Biochemist: The target is a RelE/StbE family mRNA interferase toxin from a Levilactobacillus type II toxin-antitoxin system.

Target sequence: MTYGRIWIMRIKSSPLFSRQYKRLEKKHFPVKLIQPAVTAIVIQDKLALRRLHDHALHNNWAGFRELHPAGKLDNWIMIYNIIEDDGLVLTLVQTGDHKNVLGI

Starting nanobody, numbered sequentially: EVQLAESGGGLVEPGGSLRLSCAASGRTSDILFMGWGRQAPGKQRELVATIQSDGTTHYVDSVKGRFTISRDNAKNTVYLQMNSLKPEDTAVYYCNALYPLGPLDSEFSWGQGTQVTVSS

The two are predicted to dock like this:
């Protein structure tokens, strides 16, 4: 599901995302790559999102999306959703090792 | 805080051109990117064009080839050159800027809008 013409008004991080971000930073992950990924979502840059392997999640995660900030099919993912709360809000939900975040 | 002031809207015939300007003031050094959206009556605000700090531009398909976004780095001002205007381009055009609220949080600041009307 794309948000094509509708503009995102706010970007927020969950408390869990913030803790996971700090943990990745302490482990020397290139956490700076999260900002370009967020930008790609906001401006709806389809080519960039394809390079980040952006896709919808299913089942218990229906309505959420994931991408890989490093642009590789590695274990580092970022999970987000877009909800309506007085405009569209992009929420950064979780980030980290695919198995630890999704339990898969 | 960032304040945005749009100008350059007006009435123009189909096929005509307009140039919109948006001057950013305040704490402009933190701006992540700037852009333009538009809203026609009864519709939701839609993306038109963006320009990132590194100069990378992005356009919605309906304006590609007709609109050009550019920036004067010295003035923190972005421009939208609109050529080959069509009646369906009629809308209020809003400038925006994305800036951080915290380490991982950001919000768009929006201007008050400038009306563009394309009519014969």
């Amino acid at each position: 599901m794309t948000y094509g013409r509708i503009w995102i008004m706010r970007i927020k991080s969950s408390p869990l995302f913030s803790r996971q971000y700090k943990r990745l930073e302490k482990k020397h992950f290139p956490v700076k790559l999260i900002q370009p990924a967020v930008t790609a979502i906001v401006i709806q840059d389809k080519l960039a999102l394809r390079r980040l392997h952006d896709h919808a999640l299913h089942n218990n995660w229906a309505g959420f999306r994931e991408l890989h900030p490093a642009g590789k099919l590695d274990n580092w993912i970022m999970i987000y959703n877009i909800i309506e709360d007085d405009g569209l809000v992009l929420t950064l939900v979780q980030t980290g090792d695919h198995k630890n975040v999704l339990g898969i | 805080e960032v304040q945005l002031a749009e100008s350059g809207g007006g009435l123009v015939e189909p096929g005509g051109s307009l140039r919109l300007s948006c001057a950013a003031s305040g704490r402009t050094s933190d701006i992540l990117f700037m852009g333009w959206g538009r809203q026609a009556p009864g519709k939701q605000r839609e993306l038109v064009a963006t320009i990132q700090s590194d100069g990378t531009t992005h356009y919605v398909d309906s304006v590609k080839g007709r609109f050009t976004i550019s920036r004067d780095n010295a003035k923190n001002t972005v421009y939208l050159q609109m050529n080959s205007l069509k009646p369906e381009d009629t809308a209020v055009y809003y400038c925006n800027a994305l800036y951080p609220l915290g380490p991982l949080d950001s919000e768009f600041s929006w201007g008050q809008g400038t009306q563009v009307t394309v009519s014969s």

Structural biologist: Every structure and effect here is predicted, and none rests on measured binding.

Biochemist: The first candidate is L104I, in CDR3. The binder's Leu104 touches target Ser13, Phe17, Ser18 and Tyr21, and its backbone hydrogen-bonds to Ser13. How would engagement change?

Structural biologist: Predicted engagement is about the same, so the starting design remains the baseline. Isoleucine loses that bond, and nearby backbone pairing also drops away, but it touches the same residues, probably because its size and hydrophobicity are similar.

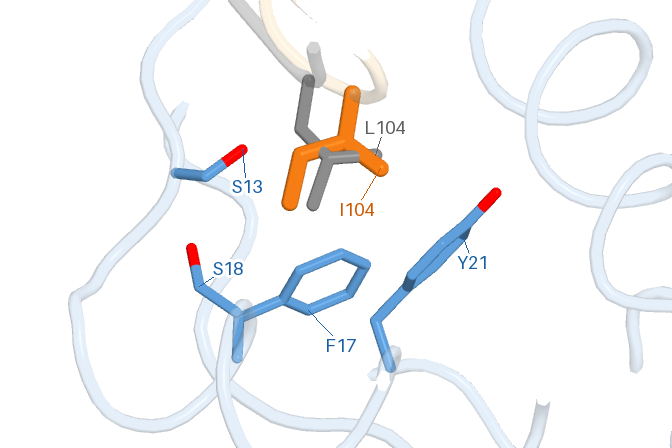
L104I beside target Ser13, Phe17, Ser18 and Tyr21, with the old side chain gray, the new orange and the target blue. Throughout, dashed lines are the polar contacts of just the one model drawn; the discussion ignores those that don't recur across predictions.

Biochemist: In CDR2, His58 rests against target Ile43 and Asp45. How does H58K affect the bound state?

Structural biologist: It is predicted to be destabilised, and the baseline stays. No reliable pose emerges, so contacts cannot explain why.

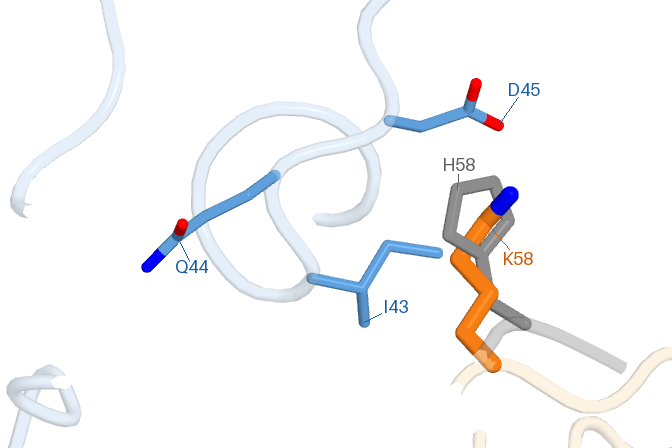
H58K near target Ile43, Gln44 and Asp45.

Biochemist: Pro103 in CDR3 makes no steady target contact. What does P103E do to binding?

Structural biologist: It enhances predicted binding and becomes the baseline. Glu103 forms a salt bridge with Lys22 on a target helix, which apparently outweighs repulsion from the target's nearby Glu25.

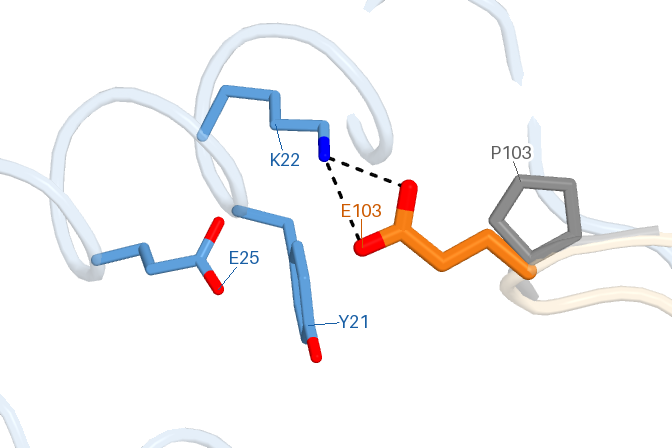
P103E near target Tyr21, Lys22 and Glu25.

Biochemist: Next is N96Y+S106D+F108I, all in CDR3. Asn96 touches target Trp7, and Ser106 pairs backbones with Ile11. Phe108 does so with Met9 while contacting Trp7, Ile8, Met9 and Val42. Should affinity rise or fall?

Structural biologist: It is expected to fall sharply, so we keep the baseline. The candidate has no dependable pose, and no single mutation can be blamed.

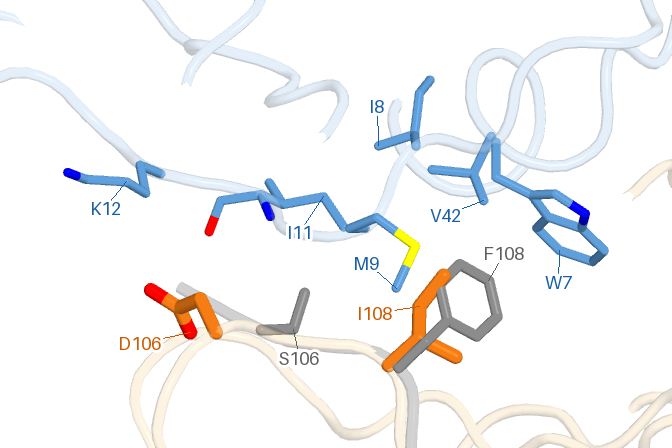
S106D and F108I laid onto the earlier pose, with target Trp7, Ile8, Met9, Ile11, Lys12 and Val42.

Biochemist: What does E103Y do to the strength of the complex, given that Glu103 bridges to target Lys22, close to Glu25?

Structural biologist: It weakens the modelled complex and is dropped. Tyrosine lies against target Tyr21 and Lys22, but that packing seemingly cannot replace the charge pair.

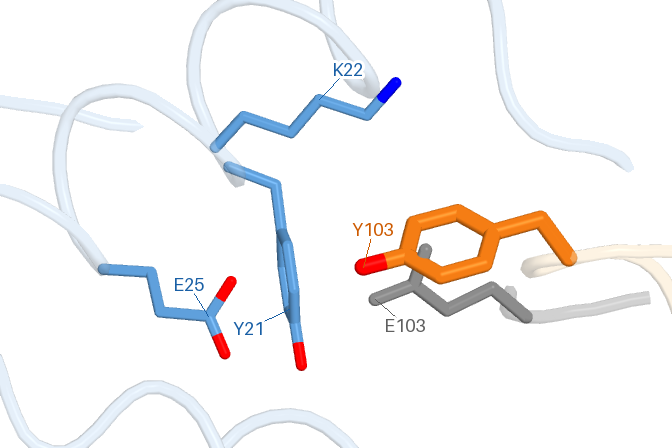
E103Y beside target Tyr21, Lys22 and Glu25.

Biochemist: Phe33 in CDR1 meets Thr39, Val42 and Ile43 on another target helix. How would F33L change engagement?

Structural biologist: It strengthens predicted engagement and joins the baseline. Leucine only grazes Thr39 and Ile43, while the binder's Glu103 gains contact with target Tyr21. Less bulk may let the binder settle better, though the contacts give no clear explanation.

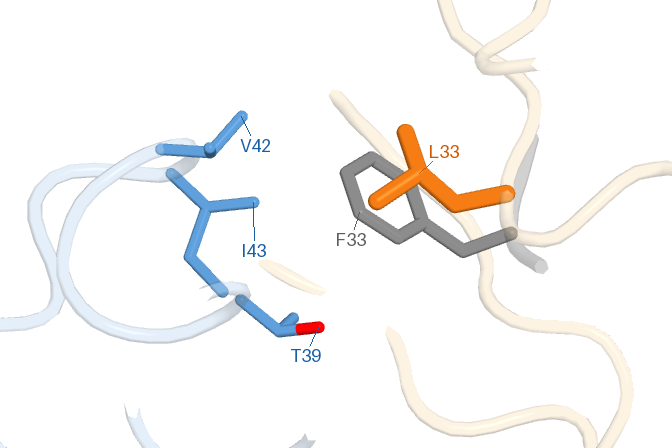
F33L facing target Thr39, Val42 and Ile43.

Biochemist: Leu98 in CDR3 just brushes target Ile11. What is the impact of L98F on the bound state?

Structural biologist: The prediction is strong destabilisation, so leucine stays. The ring meets Ile11 more fully, but the binder loses Asp105's hydrogen bond to target Ser13 and Glu107's contact with Arg10. The added bulk may disturb the loop.

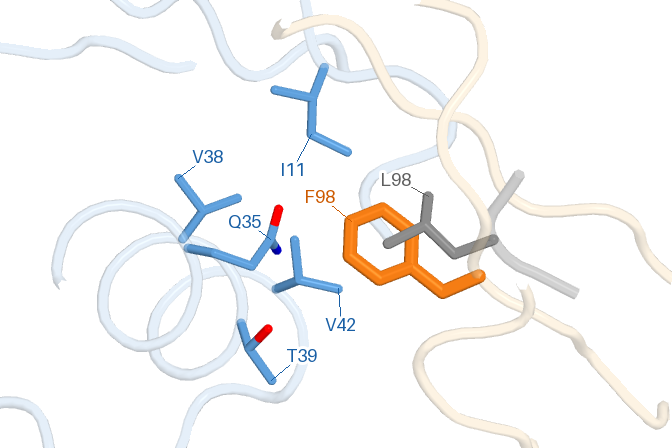
L98F among target Ile11, Gln35, Val38, Thr39 and Val42.

Biochemist: Now H58K+S106Y+E107I. His58 touches target Ile43 and Asp45 and hydrogen-bonds to Ile43's backbone, Ser106 pairs backbones with Ile11, and Glu107 lies against Arg10. Explain the effect on binding.

Structural biologist: Predicted binding is enhanced, and all three enter the baseline. The pose shifts, and Lys58 forms a salt bridge with target Asp45. Tyr106 keeps the backbone bond and adds packing against Ile11 and Val38, while Ile107 contacts Ile8 and Arg10. Greater hydrophobic coverage of the target strand may help, but credit cannot be divided. H58K alone fared worse earlier, so context seems to matter.

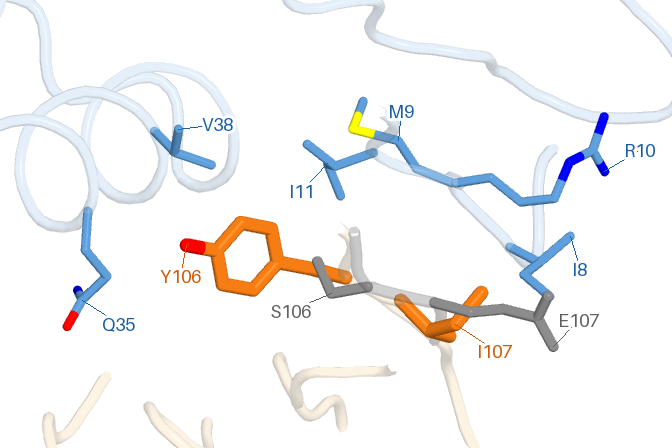
S106Y and E107I with target Ile8, Met9, Arg10, Ile11, Gln35 and Val38.

Biochemist: In this baseline, Leu98 sits against target Val42. Is L98F expected to enhance or reduce affinity here?

Structural biologist: It is expected to reduce it greatly, and is not kept. Phenylalanine reaches both Ile11 and Val42, but the pose moves and Lys58's salt bridge to target Asp45 breaks. The ring again seems a poor fit.

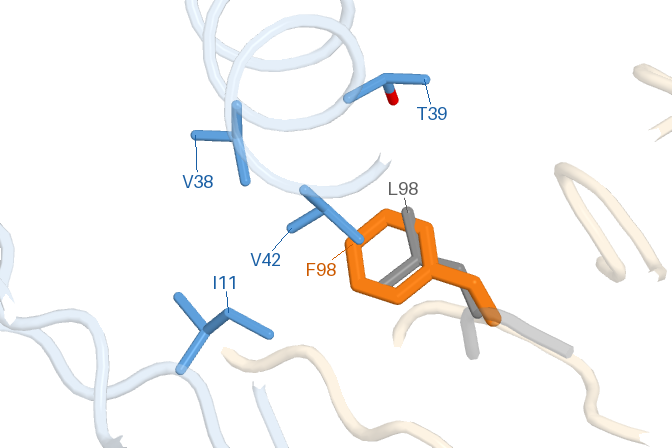
L98F near target Ile11, Val38, Thr39 and Val42.

Biochemist: Leu104 now touches target Ser13, Phe17 and Tyr21. What does L104F do to the complex?

Structural biologist: It greatly weakens the predicted complex, and the baseline holds. The residue adds a backbone bond with target Ser13 and reaches Leu92, yet the binder shifts. Its framework loses Arg45's hydrogen bond to target Ile6 and Tyr94's contact with Trp7, so accommodating the ring may cost contacts elsewhere.

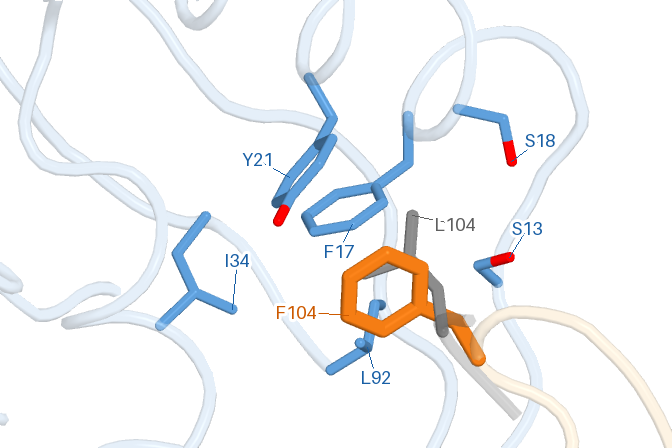
L104F among target Ser13, Phe17, Ser18, Tyr21, Ile34 and Leu92.

Biochemist: Phe108 contacts target Tyr3, Met9 and Val42 and pairs backbones with Met9. How would F108L alter engagement?

Structural biologist: Modelled engagement weakens, so phenylalanine stays. In a shifted pose, leucine touches Ile8 and Ile11 instead, without the backbone bond. It is probably too small to span the site.

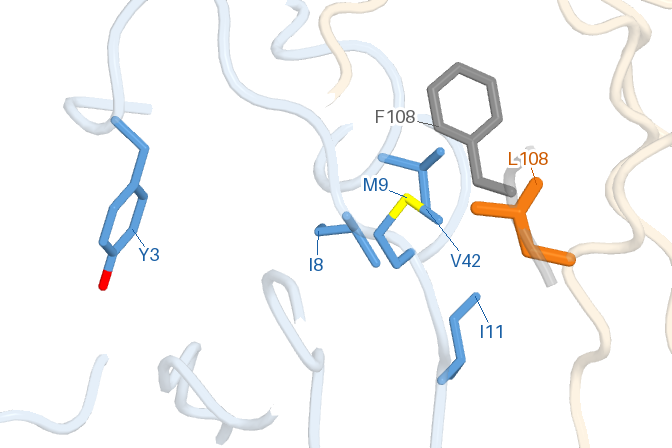
F108L with target Tyr3, Ile8, Met9, Ile11 and Val42.

Biochemist: And how does the bound state respond to F108W, replacing that same phenylalanine?

Structural biologist: It is greatly destabilised in the prediction, leaving the baseline unchanged. Tryptophan keeps the Met9 backbone bond and Val42 contact but loses packing with Tyr3 and Met9. Shape appears to matter beyond simply being aromatic.

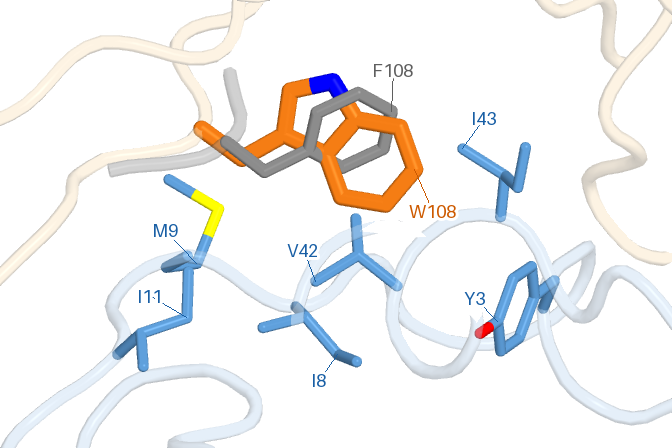
F108W with target Tyr3, Ile8, Met9, Ile11, Val42 and Ile43.

Biochemist: Return to Leu98, against target Val42. What does L98V do to binding?

Structural biologist: It severely impairs predicted binding and is discarded. There is no trustworthy pose to inspect, but with larger and smaller replacements both faring poorly, leucine's size may be what fits.

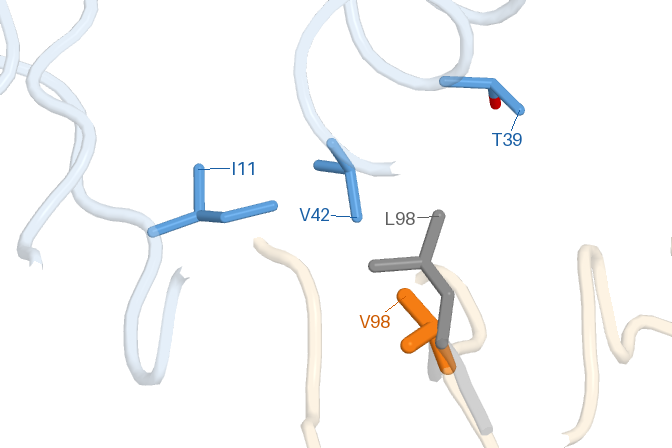
L98V near target Ile11, Thr39 and Val42.

Biochemist: Take L104R, replacing the leucine against target Ser13, Phe17 and Tyr21. Which way should affinity move?

Structural biologist: A large reduction is expected, so the baseline stands. Arginine makes a backbone bond to Ser13 and touches Ser18, Tyr21 and Lys22, but leaves Phe17. Lost hydrophobic contact and repulsion from Lys22 are plausible causes.

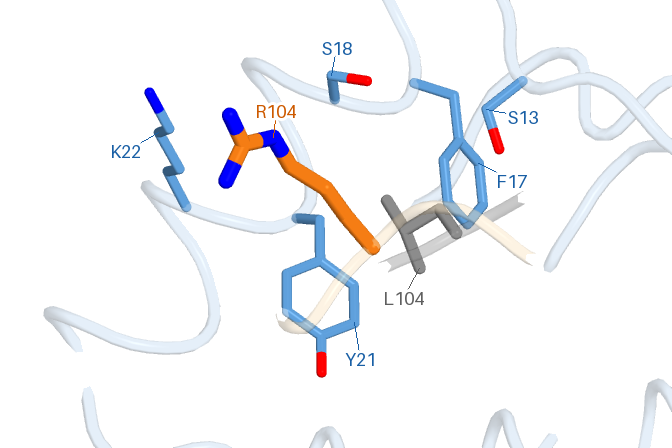
L104R beside target Ser13, Phe17, Ser18, Tyr21 and Lys22.

Biochemist: Tyr106 contacts target Ile11 and Val38 and pairs backbones with Ile11. What does Y106F do to the strength of the complex?

Structural biologist: The computed complex is much weaker, so tyrosine stays. Phenylalanine also reaches Gln35 and Leu92, but the pose shifts and the backbone bond disappears. The hydroxyl may help orient the ring, although it has no evident bonding partner on the target.

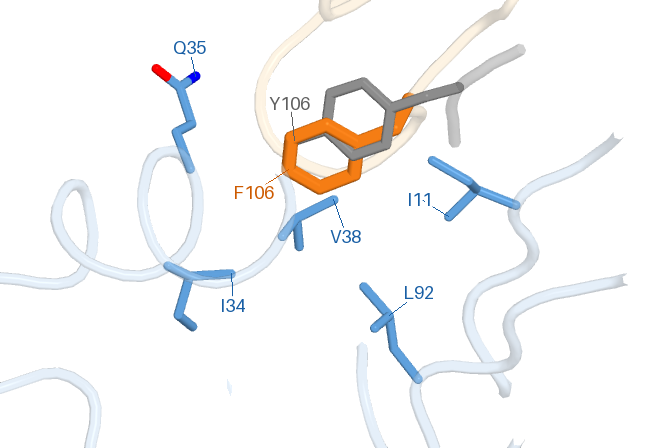
Y106F among target Ile11, Ile34, Gln35, Val38 and Leu92.

Biochemist: Consider L104V+I107T+F108S. Leu104 meets target Ser13, Phe17 and Tyr21, Ile107 meets Ile8 and Arg10, and Phe108 meets Tyr3, Met9 and Val42. How would engagement change?

Structural biologist: Predicted engagement is far weaker, and the baseline is retained. The pose shifts, Val104 loses Phe17, Thr107 makes no steady contact, and Ser108 only skims the target strand. Shrinking these side chains probably removes too much hydrophobic surface, though their individual effects are unresolved.

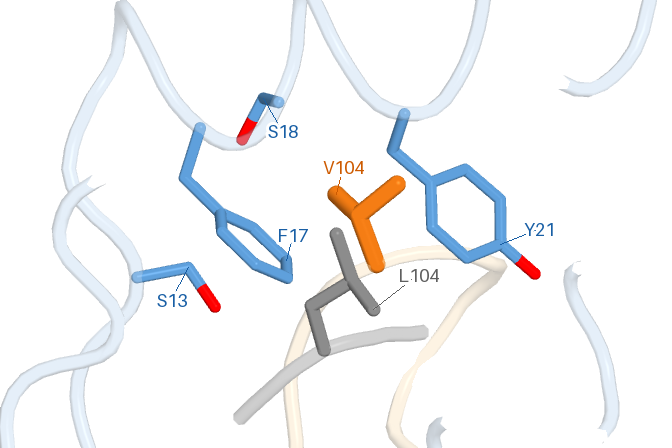
L104V beside target Ser13, Phe17, Ser18 and Tyr21.

Biochemist: Which design is best overall?

Structural biologist: The one carrying F33L+H58K+P103E+S106Y+E107I, predicted to bind far better than the start, with a confidently modelled interface.

Its sequence is: EVQLAESGGGLVEPGGSLRLSCAASGRTSDILLMGWGRQAPGKQRELVATIQSDGTTKYVDSVKGRFTISRDNAKNTVYLQMNSLKPEDTAVYYCNALYPLGELDYIFSWGQGTQVTVSS

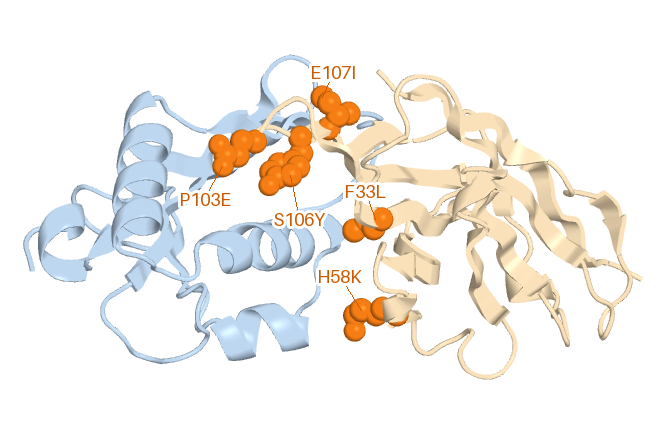
The final complex, with the target pale blue, the binder pale orange and the changed side chains as orange spheres.

Biochemist: What does this target want from a binder?

Structural biologist: The predictions favor a binder that runs along the target's N-terminal strand, with Tyr106, Phe108 and Trp110 pairing backbones with target Ile11, Met9 and Trp7. Asp105 hydrogen-bonds to target Ser13, while framework Arg45 and Tyr94 lie against Trp7.

They also favor closely fitted hydrophobic side chains on the binder: leucine at 33 and 98 facing the helix bearing Val42 and Ile43, a leucine-sized residue at 104 against Phe17 and Tyr21, tyrosine at 106 and phenylalanine at 108. Glutamate suits 103, although in the final model it hydrogen-bonds to target Tyr21 instead of bridging to Lys22. Lys58, opposite target Asp45, and Ile107 are supported only together with Tyr106.

The predictions argue against phenylalanine at 98 or 104, valine at 98, arginine at 104, resizing Phe108 and removing Tyr106's hydroxyl. Extra local contacts tend not to pay when they displace the rest of the interface.